# Side-chain changes in a nanobody designed against FadA

The target is the adhesion protein FadA from an unclassified Fusobacterium.

Target sequence: MKKVLVVLFATLLVSQVYASQDITAEFQDLDAQYQQLVNEENARFEEEKVNCQLAEQKIVQLNEAIATVKEKIANASIERENRYFKDDFDALTKKYKEYLGKLEQSLAVNEGIVSDFQKISAVRGNQN

Starting nanobody, numbered sequentially rather than by an antibody scheme: DVQLVESGGGSVQAGGSLRLSCAASGRTGFLHTLAWFRQAPGKEREFVVAIDNLLDSTSYADSVKGRFTISVDNAKDTVYLQMNSLKPEDTAVYYCAADLKLTSDPESLAYWGLGTQVTVSS

All structures and effects on binding are computed predictions, not measurements.

## Trial 1

Changing binder asparagine 53 to serine, leucine 54 to tyrosine and leucine 102 to histidine is a probable impairment of predicted binding. The first two positions lie in CDR2 and the third in CDR3. Neither the starting design nor the variant is placed reliably on FadA, so contacts cannot explain the result. The starting design remains the running best.

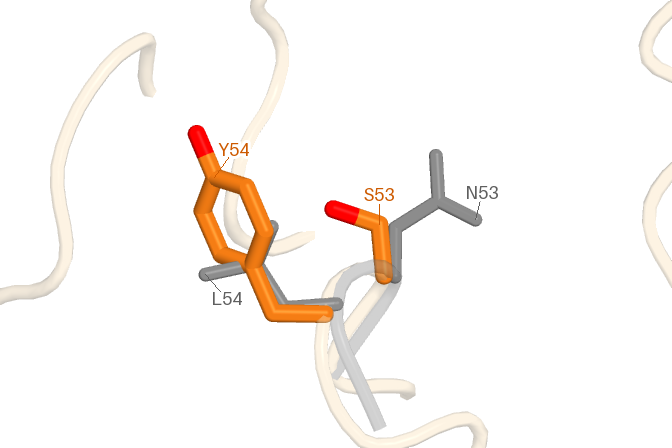
Asparagine 53 to serine and leucine 54 to tyrosine, with the old binder overlaid on the new pose; old side chains are gray, new ones orange and target residues blue, though none is near enough to appear here. Each close-up shows one of several predicted models, with close polar atoms joined by dashes; the text counts only contacts that most of the models share.

## Trial 2

The variant combining binder leucine 54 to glutamate, aspartate 56 to glycine and glutamate 107 to asparagine is predicted to engage the target less strongly than the running best. It relocates a negative charge within CDR2 and removes one from CDR3. The binding position is still uncertain, and no single change can be blamed. All three are discarded.

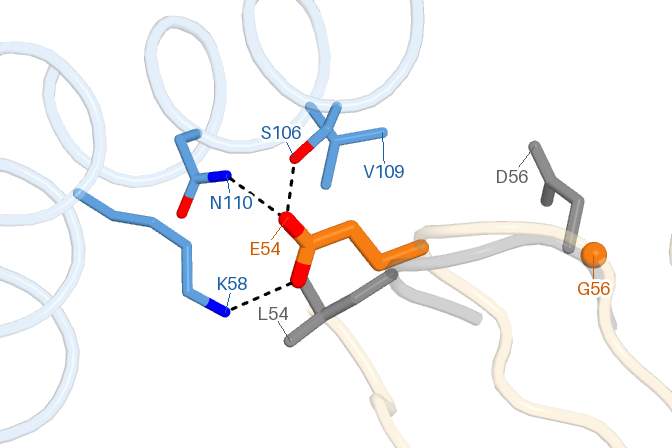
Leucine 54 to glutamate and aspartate 56 to glycine, with the old binder overlaid on the new pose near target Lys58, Ser106, Val109 and Asn110.

## Trial 3

With binder aspartate 52 changed to lysine, predicted affinity for the target worsens. This reverses a charge in CDR2 and lengthens the side chain. Without a dependable complex before or after, the cause is unresolved, and Asp52 stays.

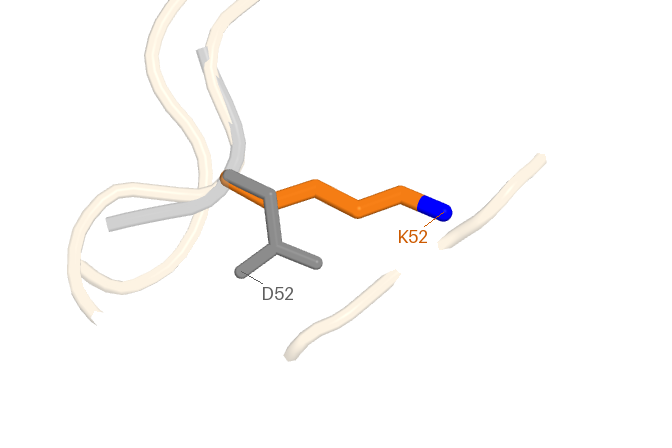
Aspartate 52 to lysine, with the old binder overlaid on the new pose and no target residue within drawing range.

## Trial 4

Changing binder alanine 110 to aspartate is expected to strengthen binding. The model now settles on a position for the nanobody, yet Asp110, in CDR3, makes no persistent contact with FadA. The benefit may be indirect, perhaps through the shape or charge of the loop, but the contacts do not account for it. This variant becomes the running best.

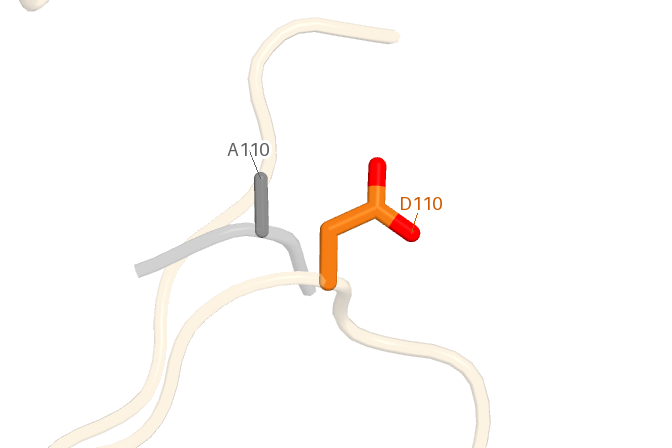
Alanine 110 to aspartate, with no target residue close enough to show.

## Trial 5

When binder aspartate 56 is changed to glutamate, the modelled complex is much weaker. In the running best, Asp56 of CDR2 forms a salt bridge with target Lys58, whereas the variant has no reliable placement. Glutamate keeps the negative charge but adds a methylene group, which suggests that the reach of the side chain matters as well as its charge. Asp56 is retained.

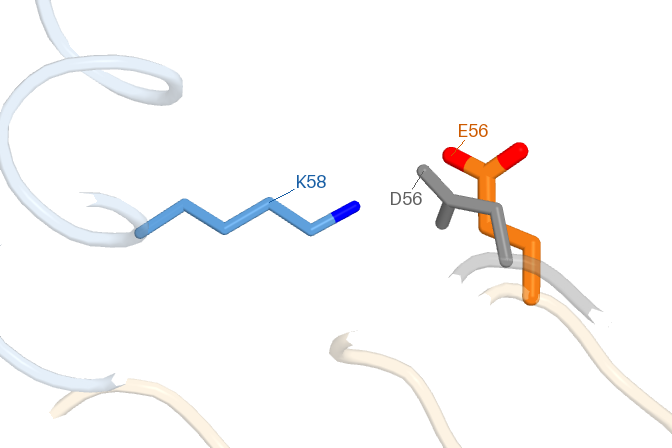
Aspartate 56 to glutamate, beside target Lys58.

## Trial 6

Changing binder histidine 32 to leucine, leucine 54 to glutamate and aspartate 105 to asparagine is a probable large impairment of predicted binding. In the running best, His32 of CDR1 only grazes target Gln61, and Asp105 of CDR3 has no lasting partner on the target. Binder Leu54 is more involved: it rests against target Gln61, Leu62 and Leu103, and makes a backbone hydrogen bond to target Ser106.

The variant loses this defined arrangement. A carboxylate between two target leucines would be costly to strip of water, making Glu54 a plausible cause, although it is not tested alone. None of the changes is kept.

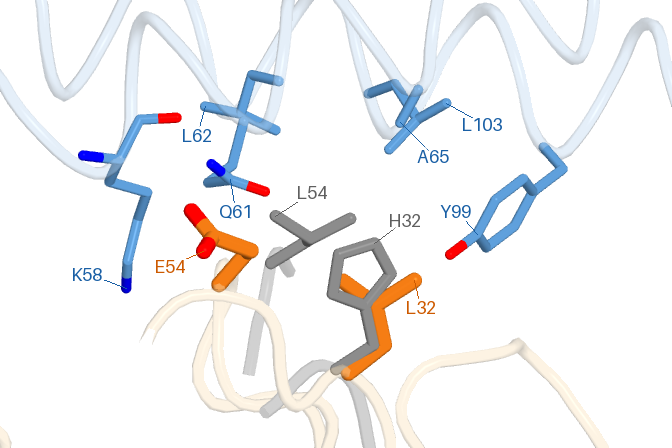
Leucine 54 to glutamate and histidine 32 to leucine, overlaid on the earlier pose with target Lys58, Gln61, Leu62, Ala65, Tyr99 and Leu103.

## Trial 7

The variant with binder leucine 102 changed to arginine is predicted to engage the target less strongly than the running best. Leu102, in CDR3, lies against the methyl group of target Ala65 and the ring of target Tyr99. With arginine, the placement of the nanobody becomes uncertain. A long, charged side chain probably suits this largely nonpolar patch poorly, and the leucine stays.

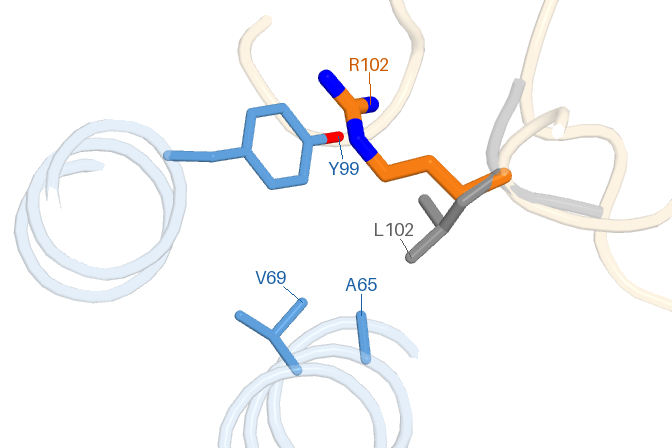
Leucine 102 to arginine, overlaid on the earlier pose with target Ala65, Val69 and Tyr99.

## Trial 8

With binder phenylalanine 30 changed to tyrosine, asparagine 53 to aspartate and leucine 102 to methionine, predicted affinity is roughly maintained. Phe30 of CDR1 lies against target Lys58 and Gln61, while Tyr30 only brushes target Glu64 and Ala65. Asp53 preserves the backbone hydrogen bond that Asn53 makes to target Lys58. Met102 keeps the leucine's contacts with target Ala65 and Tyr99 and also reaches Val69. Elsewhere, binder Asp52 comes to rest against target Tyr99.

Gains around position 102 may offset losses at position 30, but the effects cannot be separated. Methionine's fit is consistent with a preference for nonpolar side chains at 102. The running best is unchanged.

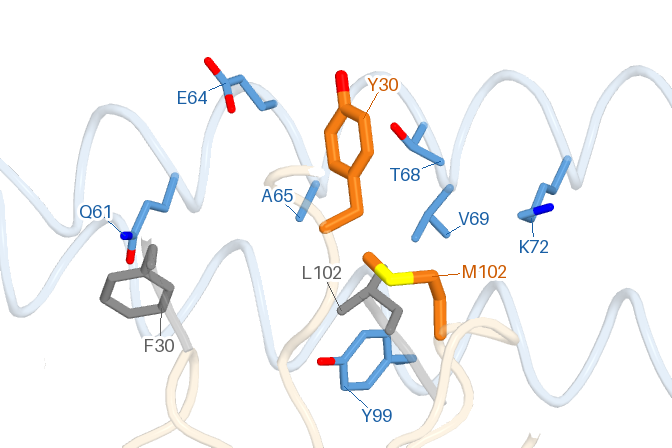
Leucine 102 to methionine and phenylalanine 30 to tyrosine, with target Gln61, Glu64, Ala65, Thr68, Val69, Lys72 and Tyr99.

## Trial 9

Changing binder leucine 55 to proline is expected to weaken binding sharply. Leu55, in CDR2, nestles against target Tyr99, Lys102 and Leu103, where a ring, a lysine's hydrocarbon stem and an aliphatic side chain offer a nonpolar surface. The proline variant has no well-defined complex. Proline has less reach, restricts the backbone and lacks an amide hydrogen, so it may disturb both the packing and the loop. It is not adopted.

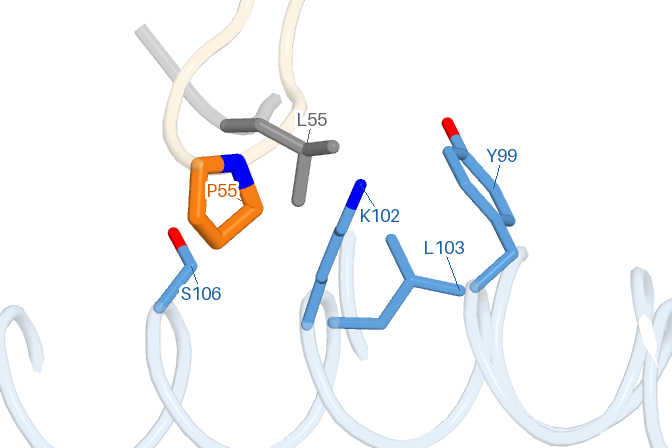
Leucine 55 to proline, overlaid on the earlier pose with target Tyr99, Lys102, Leu103 and Ser106.

## Trial 10

When binder leucine 55 is changed to histidine, the predicted complex is far weaker. The leucine's contacts with target Tyr99, Lys102 and Leu103 give way to an uncertain placement. Histidine has ample bulk and does not constrain the backbone as proline does, so its flat, polar ring is the likelier mismatch. Leu55 remains.

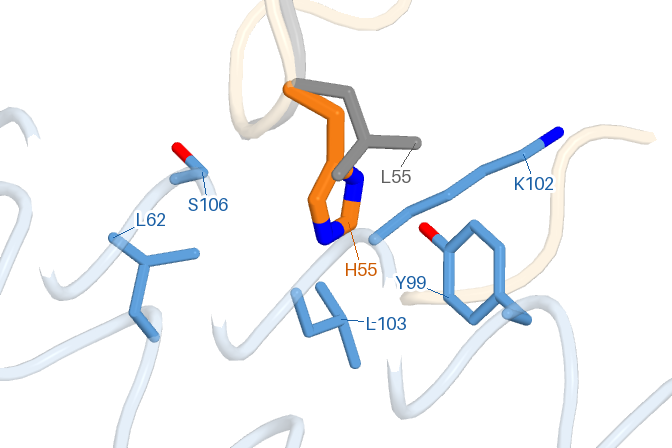
Leucine 55 to histidine, overlaid on the earlier pose with target Leu62, Tyr99, Lys102, Leu103 and Ser106.

## Trial 11

Changing binder aspartate 56 to tyrosine is a probable large impairment of predicted binding. A bulky, neutral ring cannot form the salt bridge with target Lys58, and the model no longer positions the nanobody reliably. Taken with the glutamate result, this suggests that the site needs a side chain that is both short and acidic. The change is discarded.

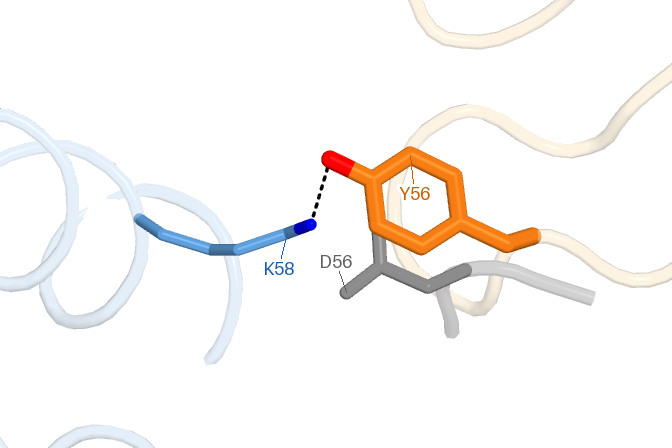
Aspartate 56 to tyrosine, beside target Lys58.

## Trial 12

The variant with binder threonine 103 changed to leucine is predicted to engage the target more strongly than the running best. Thr103, in CDR3, has no consistent contact with FadA, whereas the leucine lies against target Tyr96 and Tyr99. Neighbouring binder Leu102 gives up its own contact with Tyr99. The longer, nonpolar side chain probably covers aromatic surface that threonine leaves unused, outweighing that loss. The change joins Asp110 in the running best.

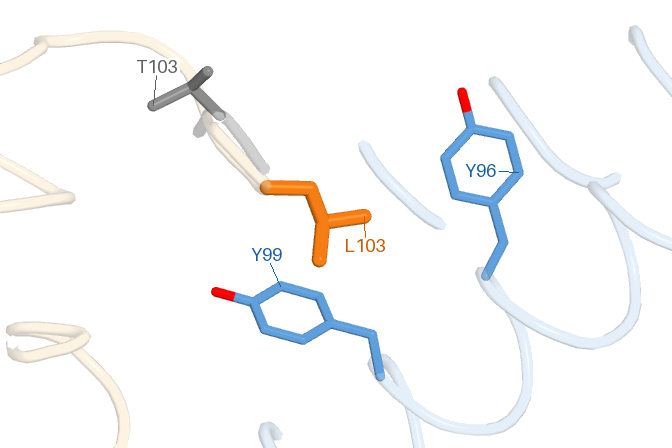
Threonine 103 to leucine, with target Tyr96 and Tyr99.

## Trial 13

With binder leucine 55 changed to glycine, predicted affinity worsens greatly. Glycine leaves no side chain to meet target Tyr99, Lys102 and Leu103, and the complex becomes poorly defined. Added loop flexibility may contribute, but the simplest reading of the proline, histidine and glycine results is that this site needs a well-fitting nonpolar side chain. The running best stands.

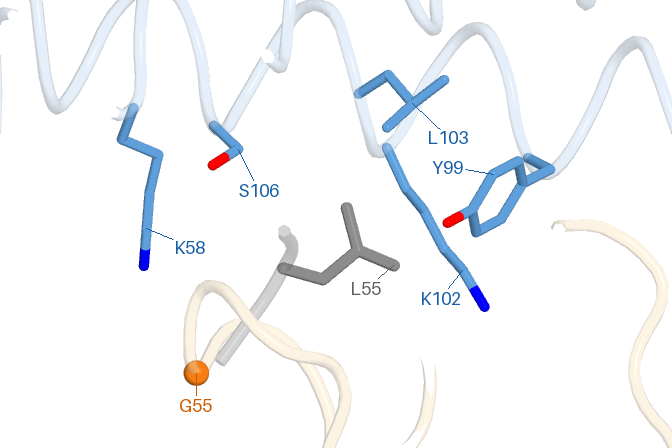
Leucine 55 to glycine, overlaid on the earlier pose with target Lys58, Tyr99, Lys102, Leu103 and Ser106.

## Trial 14

Changing binder leucine 55 to valine, leucine 103 to phenylalanine and serine 108 to glycine is expected to strengthen binding. Val55, smaller than leucine but still branched and aliphatic, preserves the contacts with target Tyr99, Lys102 and Leu103. Binder Phe103 keeps target Tyr96 and Tyr99 as partners and extends to Val69 and Lys72. Position 108, in CDR3, makes no stable contact as either serine or glycine. Binder Phe30 also picks up a contact with target Lys58, one seen in an earlier model too.

The phenyl ring's wider coverage is a plausible source of the gain, but no variant isolates it. All three changes enter the running best.

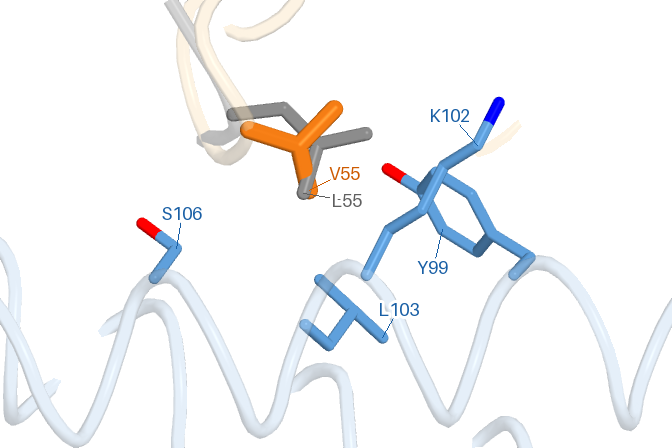
Leucine 55 to valine, with target Tyr99, Lys102, Leu103 and Ser106.

## Trial 15

When binder asparagine 53 is changed to glutamine, the modelled complex is about as tight as before. Gln53 retains the backbone hydrogen bond to target Lys58, as aspartate does in trial 8. A bond made through the backbone may depend little on which of these side chains is present. Asn53 is kept.

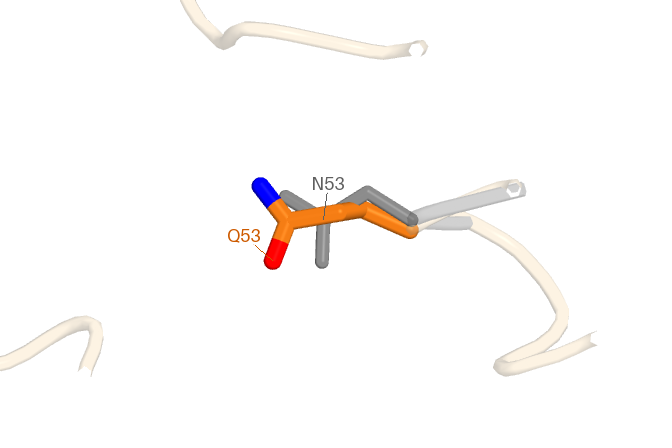
Asparagine 53 to glutamine, with no target residue near enough to be drawn.

## The final design and what FadA favors

The best design overall comes from trial 14. Relative to the start, it carries leucine 55 to valine, threonine 103 to phenylalanine, serine 108 to glycine and alanine 110 to aspartate. Its predicted binding is far better than that of the starting design, although the interface is modelled with only moderate confidence.

Final sequence: DVQLVESGGGSVQAGGSLRLSCAASGRTGFLHTLAWFRQAPGKEREFVVAIDNLVDSTSYADSVKGRFTISVDNAKDTVYLQMNSLKPEDTAVYYCAADLKLFSDPEGLDYWGLGTQVTVSS

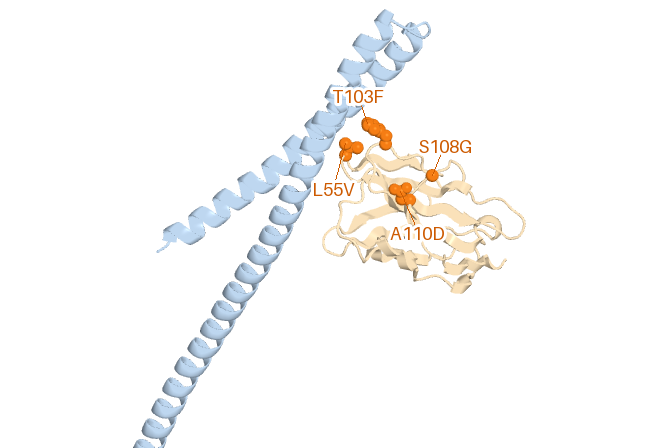
The final complex, with the target in pale blue, the binder in pale orange and the side chains that differ from the start as orange spheres.

The predictions favor nonpolar side chains from CDR2 and CDR3 on a helical surface of FadA around Tyr99. Binder position 55 suits leucine or valine against target Tyr99, Lys102 and Leu103. Binder position 103 suits a large hydrophobic residue: leucine improves on threonine, and the final phenylalanine spans target Val69, Lys72, Tyr96 and Tyr99. Binder Leu54 covers target Gln61, Leu62 and Leu103, while binder Leu102 ends up against target Ala65 and Thr68.

Among the polar contacts, the clearest preference is for aspartate at binder position 56, paired with target Lys58. In the final model, binder Asp52 rests against and hydrogen-bonds to target Tyr99, His32 hydrogen-bonds to target Gln61, and Phe30 lies on target Lys58 and Gln61. Binder positions 53 and 54 make backbone hydrogen bonds to target Lys58 and Ser106, respectively, and position 53 tolerates glutamine. Aspartate at binder position 110 is favored despite lacking a lasting contact.

The predictions disfavor proline, histidine or glycine at binder position 55, glutamate or tyrosine at 56, arginine at 102 and lysine at 52. Glutamate at 54 is also suspect, though it appears only alongside other changes.